The starting design is an 84-residue minibinder with several strands and a C-terminal helix, and it has no well-defined predicted position on its target, a bacterial PIN-like protein of the DUF5615 family.

Target sequence: MRLLADENVPLPSIFALRTAGMDVAAATEDAPGASDREVLARARREGRVLLTFDQVRRRRLPGHPLR

Starting design: QRPRPPVSESFDVELPLPDDPGLTLIARVEPERDEDTGLPYIKVTLYRIRDGRRRRVTARNDGDLTREERRVIAIALLRAAAQQ

A model of the two together, with the target as the first chain:
């Protein structure tokens, strides 16, 4: 099972998933500042399931940096 | 439509907490499409239900989620990924 966490997913949550044995790549580590479109295209290209949290909601306005 | 095949429908994973019996965690899984690209992705929303009241859990900082909240999300994601 291979996941890609977008920039809205907190790193401690990603570490917890990895500790549970999940293969999780993190956009905040590999591609900081990547757009939502770029992250989604990567997930499709790499065969990863995209993980996003609505708790951060809209990535604010377009062009927002990581929190 | 038959619900047996796991297709683009949303679903909830519930996790009752034995140490806090008035509290239930729900991870709602919603398949979505990116409006710009049309590519599918999976959104997870976390809720607490306490005494019949639902409240969305918001993460403000790294580490805002409890261990139990992370667990219900992991279960929901594993279930969602198995449906891909």
């Amino acid at each position: 099972m291979r996941l890609l966490a977008d920039e809205n997913v907190p790193l401690p949550s990603i570490f917890a998933l990895r500790t549970a044995g999940m293969d999780v790549a993190a956009a905040t580590e590999d591609a900081p500042g990547a757009s939502d479109r770029e992250v989604l295209a990567r997930a499709r290209r790499e065969g990863r399931v995209l993980l996003t949290f609505d708790q951060v909601r809209r990535r604010r306005l377009p062009g927002h940096p990581l929190r | 439509q038959r619900p047996r095949p796991p297709v683009s429908e949303s679903f909830d994973v519930e996790l009752p907490l034995p140490d806090d019996p008035g509290l239930t965690l729900i991870a709602r899984v919603e398949p979505e499409r990116d409006e710009d690209t049309g590519l599918p992705y999976i959104k997870v929303t976390l809720y607490r239900i306490r005494d019949g009241r639902r409240r969305r859990v918001t993460a403000r900082n790294d580490g805002d989620l409890t261990r139990e909240e992370r667990r219900v999300i992991a279960i929901a994601l594993l279930r969602a990924a198995a449906q891909q």

All structures and changes in binding described here are computed, not measured at the bench. Each variant is built on and compared with the parent sequence, the best design so far, and its edits carry forward only if it outperforms that parent.

The first variant, Thr37Gln+Leu39Met+Val44Trp+Asp62Tyr, alters two loop residues and two in the binder's third strand, none with a known partner while the parent is unplaced. Predicted binding is weaker. The variant is also unplaced, so contacts cannot explain the loss.

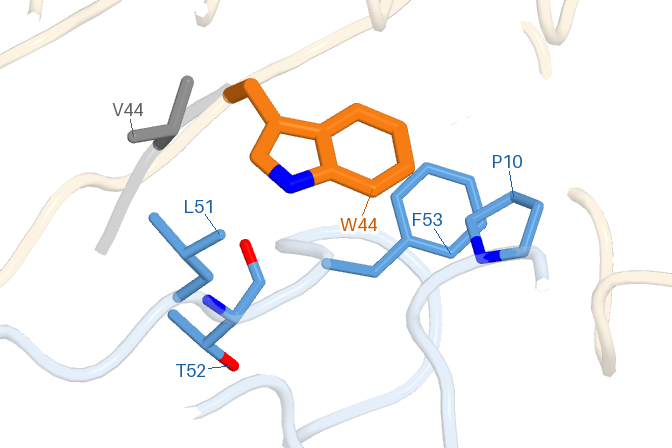
Val44Trp near target Leu51, Thr52 and Phe53, with the old side chain gray, the new one orange and target residues blue. In every panel, a dashed line is a polar contact in that particular model; some don't hold up in repeat predictions, and the text doesn't count them.

Arg70Lys+Ile73Val keeps a positive charge and shortens a hydrophobic side chain in the helix, where neither residue has a defined contact. Predicted binding is essentially unchanged, and these conservative swaps leave the binding mode unresolved.

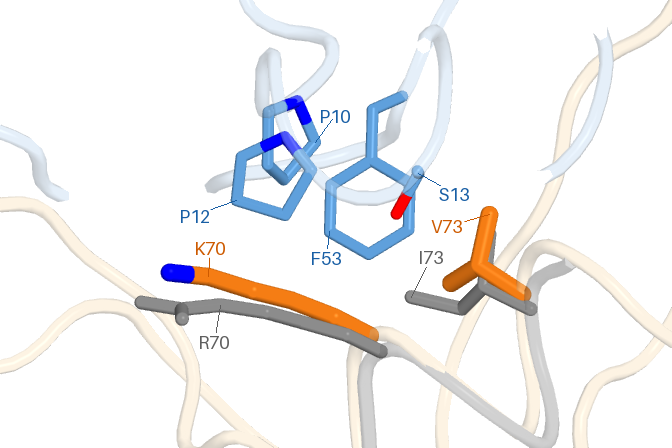
Arg70Lys+Ile73Val near target Pro12, Ser13 and Phe53, with the old binder laid onto the new pose.

Asp36Asn+Tyr41His+Leu46Glu+Ala81Ile spans a loop, the third strand and the helix, again without established contacts. It underperforms in silico, and no reliable pose emerges. Trading hydrophobic strand residues for more polar ones may hurt, but no edit can be singled out.

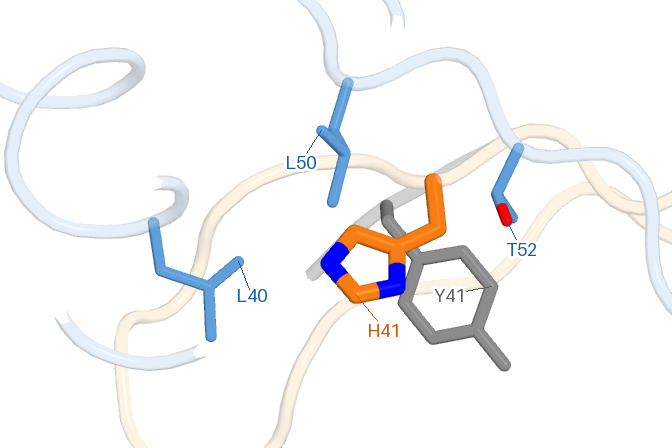
Tyr41His near target Leu40, Leu50 and Thr52.

Lys43Glu+Asp62Gln reverses a charge in the third strand and removes one in a loop, neither with an assigned partner. The variant performs about as well as the parent in silico. It does take up a pose: Glu43 lies against target Gln55 and forms a salt bridge with target Arg60, while Gln62 grazes target Pro10. Plausible contacts alone do not guarantee a predicted gain.

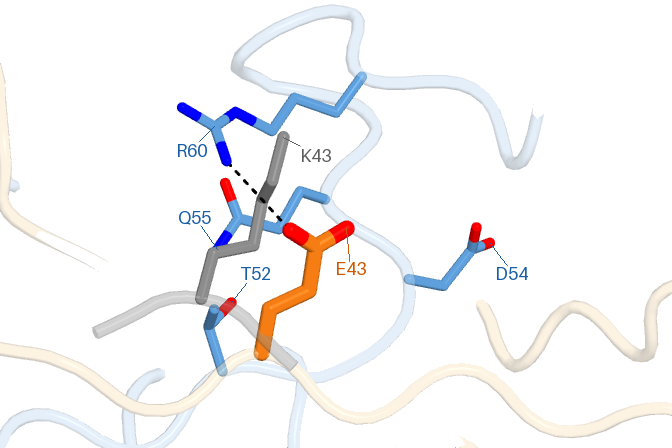
Lys43Glu with target Thr52, Asp54, Gln55 and Arg60.

Tyr41Phe+Ile42Ser removes a hydroxyl from one strand residue and makes its neighbor small and polar; what the originals touch is undefined. The result is weaker predicted binding, with no settled pose. Lost hydrophobic bulk at position 42 is one possible cause, though the edits are not separated.

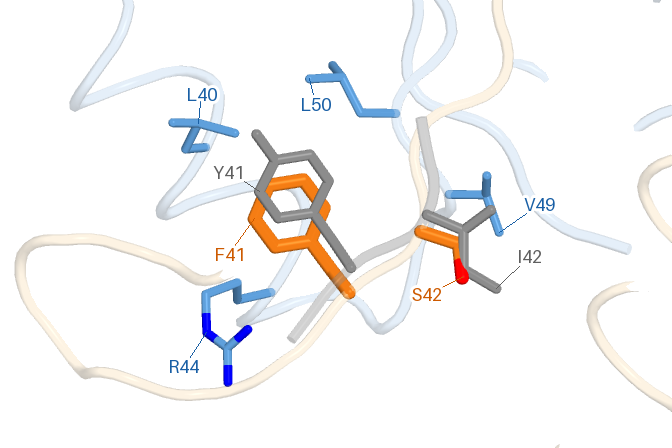
Tyr41Phe+Ile42Ser near target Leu40, Arg44, Val49 and Leu50, with the old binder laid onto the new pose.

Leu39Glu puts an acid early in the third strand, replacing a leucine with no known partner. Predicted binding holds level. Glu39 rests against target Leu40 and Arg44 and forms a salt bridge with the arginine, a complementary pairing that seems insufficient by itself.

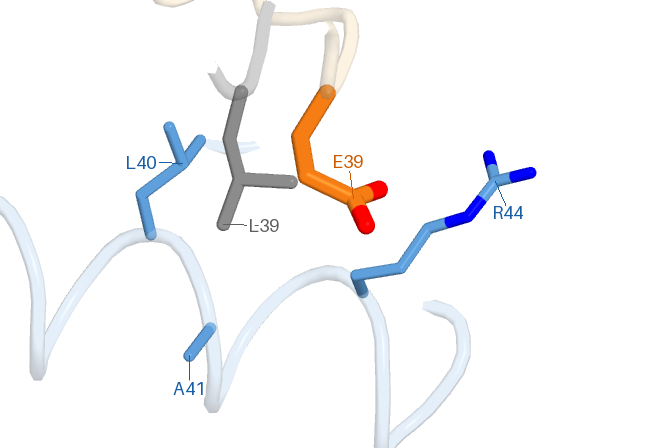
Leu39Glu with target Leu40, Ala41 and Arg44.

Ile73Val, now on its own, trims a methyl group from a helix residue whose contacts are undetermined. It makes no appreciable difference in silico, and the binder's placement remains uncertain.

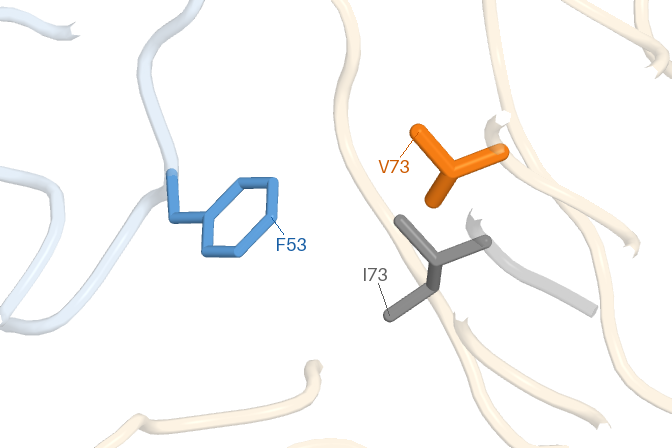
Ile73Val near target Phe53.

Leu65Ile changes the branching of a loop residue before the helix, also without a defined contact. Predicted binding stays much the same. Ile65 only brushes target Phe53, probably too lightly to matter.

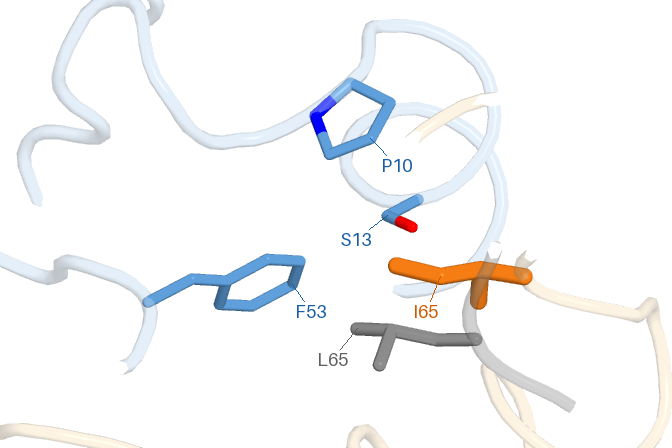
Leu65Ile with target Pro10, Ser13 and Phe53.

Ile42Leu moves a side-chain branch one carbon away from the backbone of the third strand, at a residue with no established partner. The variant outperforms the starting design in silico and becomes the parent sequence. Leu42 nestles against target Met1 and Val49, and its backbone hydrogen-bonds to the backbone of target Leu50 and Thr52, pairing a binder strand with a target strand. Isoleucine is just as hydrophobic, so the likely advantage is shape: leucine may fit this patch while letting the two backbones meet.

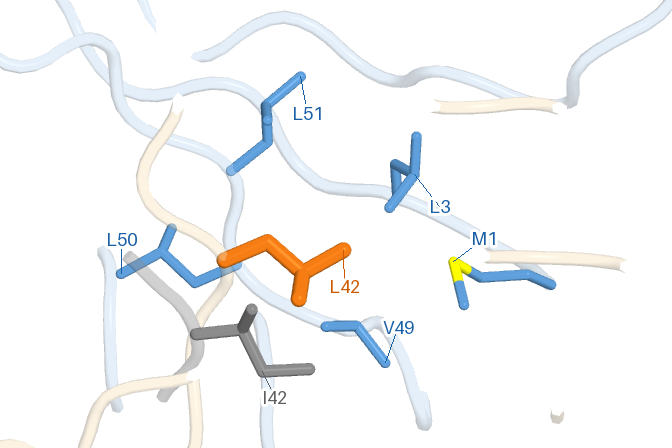
Ile42Leu with target Met1, Leu3, Val49, Leu50 and Leu51.

Ala74Val enlarges a helix residue that only skims target Leu17. Predicted binding is stronger, and the edit joins the parent sequence. Val74 sits against both Ala16 and Leu17 on a target helix, suggesting that its added methyl groups fill nonpolar space that alanine leaves open.

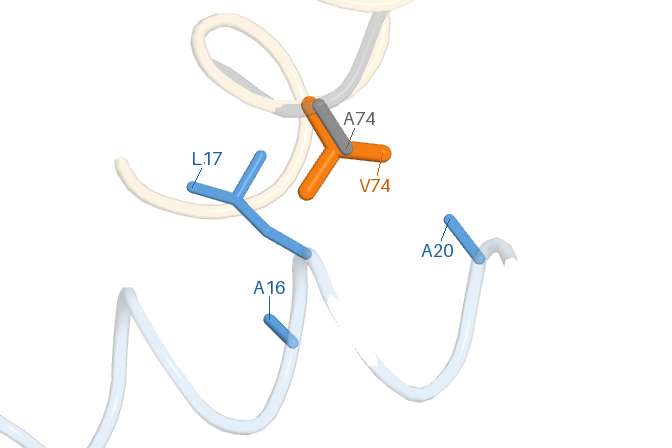
Ala74Val with target Ala16, Leu17 and Ala20.

Next comes Leu39Glu+Leu42Val+Val74Ala+Ala80Gly. In the parent, Leu39 contacts target Leu40, Arg44 and Leu50; Leu42 and Val74 sit as just described; and Ala80 lightly touches target Met1. The variant underperforms by a wide margin in silico, and the pose shifts.

Glu39 forms its salt bridge with target Arg44, but Val42 loses target Met1 and the backbone bond to Thr52. Ala74 merely grazes target Met22, and Gly80 has no lasting contact. Binder Arg70, Leu77 and Ala81 also let go of target Ser13, Met22 and Met1, respectively. Shrinking two hydrophobic anchors probably loosens strand and helix together, and glycine may destabilize the helix, but their shares are unknown.

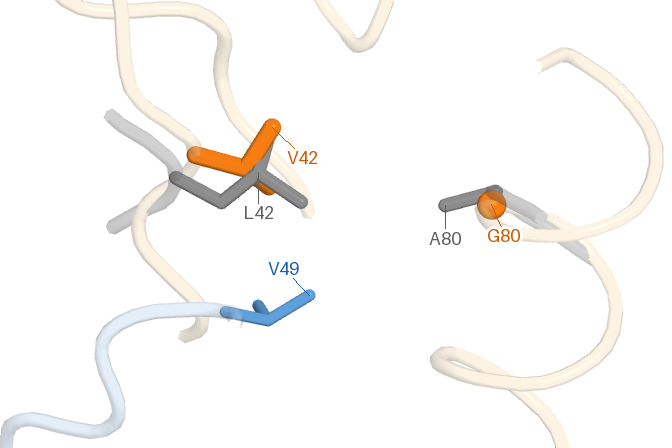
Leu42Val and Ala80Gly, with target Val49 drawn and the old binder laid onto the new pose.

Pro5Leu+Leu39Glu combines an edit in the N-terminal loop, where Pro5 has no steady partner, with replacement of the leucine lying against target Leu40, Arg44 and Leu50. It outperforms the parent in silico, so both edits are kept.

Leu5 makes no regular contact either. Glu39 gives up target Leu50 but retains Leu40 and Arg44, adding the salt bridge to the latter, and binder Asp34 now reaches target Leu40. The charge pair may pay off once the strand is anchored, which would fit its neutral showing on the starting design, but an indirect effect of Leu5 cannot be excluded.

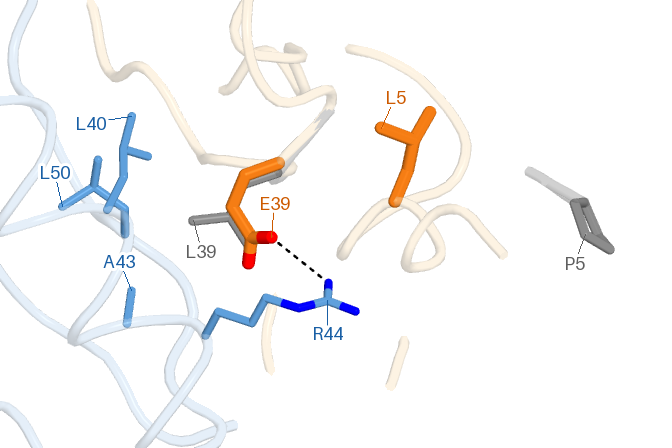
Leu39Glu and Pro5Leu, with target Leu40, Ala43, Arg44 and Leu50 drawn.

In Val7Ile+Val44Leu+Leu46Phe+Gln83Leu, only one replaced residue consistently meets the target: Val44, in the third strand, touches target Phe53 and makes backbone hydrogen bonds with Thr52 and Asp54. Predicted binding is stronger, and this variant becomes the parent sequence.

Leu44 preserves those interactions and Phe46, further along the strand, now reaches target Phe53, while Ile7 and Leu83 stay off the interface. Elsewhere, binder Arg56 hydrogen-bonds to the backbone of target Gln55, and binder Ile73 and Val74 gain target Leu17 and Ala20, respectively. Fuller burial of the Phe53 ring is a plausible explanation, although no edit is tested alone.

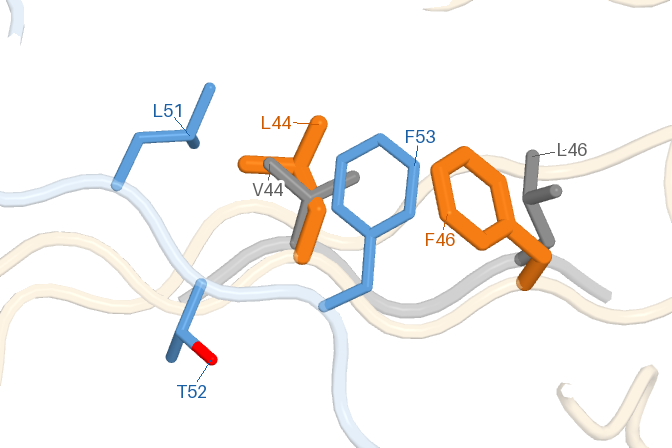
Val44Leu and Leu46Phe with target Leu51, Thr52 and Phe53.

Lys43Ser+Leu44Val+Arg70Gln+Ala81Glu edits both strand and helix. Lys43 lies along target Thr52 and Asp54, close to the like charge of Arg57, and Leu44 contacts target Phe53. Arg70 covers target Pro12 and Ser13, and Ala81 meets target Met1. Predicted binding is far weaker, with a displaced pose.

Ser43 only brushes target Thr52, Asp54 and Gln55, and Gln70 keeps Pro12 but loses Ser13. Val44 retains the backbone bonds and Phe53, while Glu81 still touches target Met1 and hydrogen-bonds to its backbone. Lost packing from the long side chains, or a charge beside a hydrophobic patch, may outweigh any relief from repulsion by target Arg57.

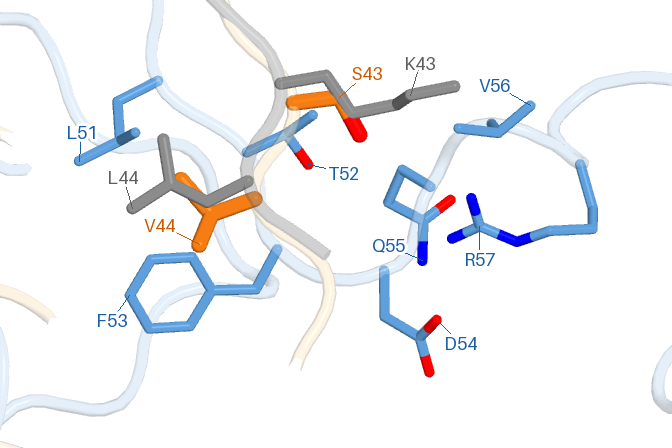
Leu44Val and Lys43Ser alongside target residues Leu51 through Arg57.

Leu78Val shortens a helix residue that leans on target Met22. The variant is on a par with the parent in silico. Val78 scarcely reaches the methionine, which suggests that this contact contributes little.

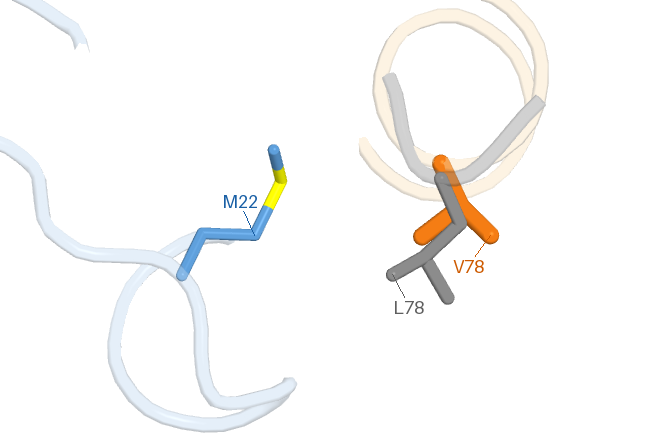
Leu78Val with target Met22.

Val74Ile adds a methyl group to the helix residue set against target Ala16, Leu17 and Ala20. Predicted binding hardly moves. Ile74 keeps both alanines but loses Leu17, so valine may already supply the bulk this site can use.

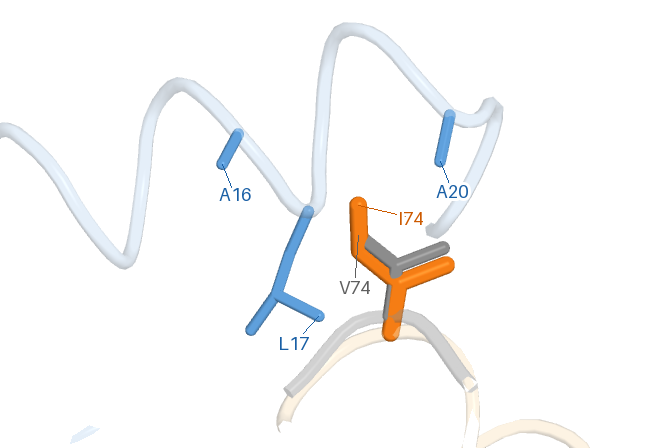
Val74Ile with target Ala16, Leu17 and Ala20.

Leu42Tyr introduces an aromatic ring at the strand residue that contacts target Met1 and Val49 and pairs with Leu50 and Thr52. It underperforms heavily in silico. Tyr42 keeps those interactions, but binder Pro3 and Pro6 lose target Arg44 and Val49, respectively, and binder Arg56 loses its hydrogen bond to target Gln55. The ring is probably too bulky for the site and disturbs the fit elsewhere.

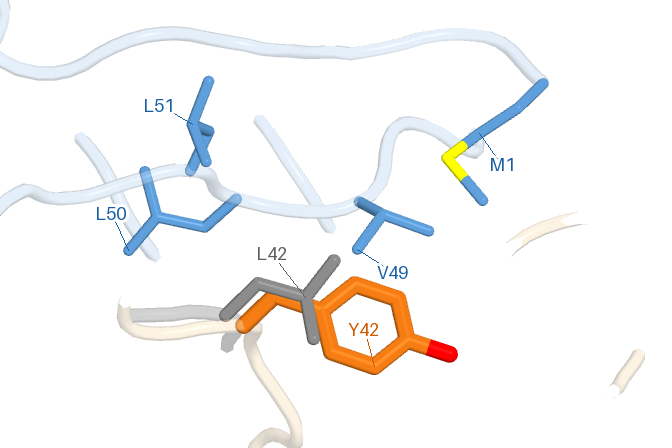
Leu42Tyr with target Met1, Val49, Leu50 and Leu51.

The best design overall carries Pro5Leu+Val7Ile+Leu39Glu+Ile42Leu+Val44Leu+Leu46Phe+Ala74Val+Gln83Leu. Its predicted binding is far stronger than that of the starting design, and its interface is modelled with confidence.

Final design: QRPRLPISESFDVELPLPDDPGLTLIARVEPERDEDTGEPYLKLTFYRIRDGRRRRVTARNDGDLTREERRVIVIALLRAAALQ

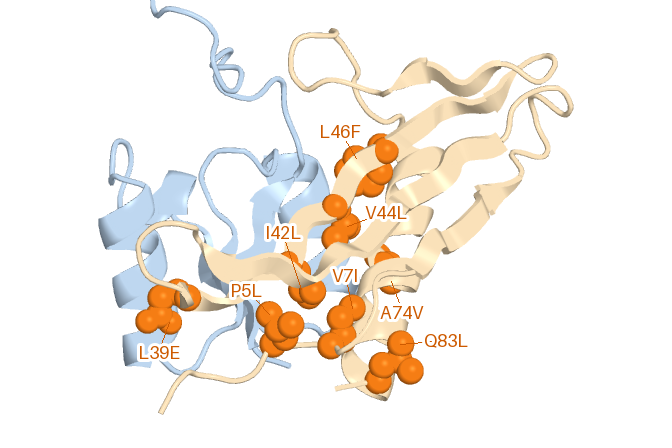
The final complex, with the target pale blue, the binder pale orange and side chains that differ from the start as orange spheres.

For this target, the predictions favor a binder strand that pairs with the backbone of target Leu50, Thr52 and Asp54 through binder positions 42 and 44. Leucine is the best side chain tried at 42, facing target Met1 and Val49. Leucine at 44 and phenylalanine at 46 cover target Phe53, though their support comes from combined edits.

They also favor a hydrophobic helix face, with valine or isoleucine at 74 against target Ala16 and Ala20, and binder Ile73 and Leu77 against target Leu17. Position 78 tolerates a smaller side chain. Around this core, the final model pairs binder Glu39 with target Arg44, binder Glu32 with target Arg57, and binder Arg56 with target Asp54.

The predictions argue against tyrosine at 42 and alanine at 74. Less certainly, they disfavor small residues at 42, and shortening Lys43 and Arg70 while placing a charge at 81. Salt bridges appear to be no substitute for well-fitted hydrophobic side chains on a paired strand.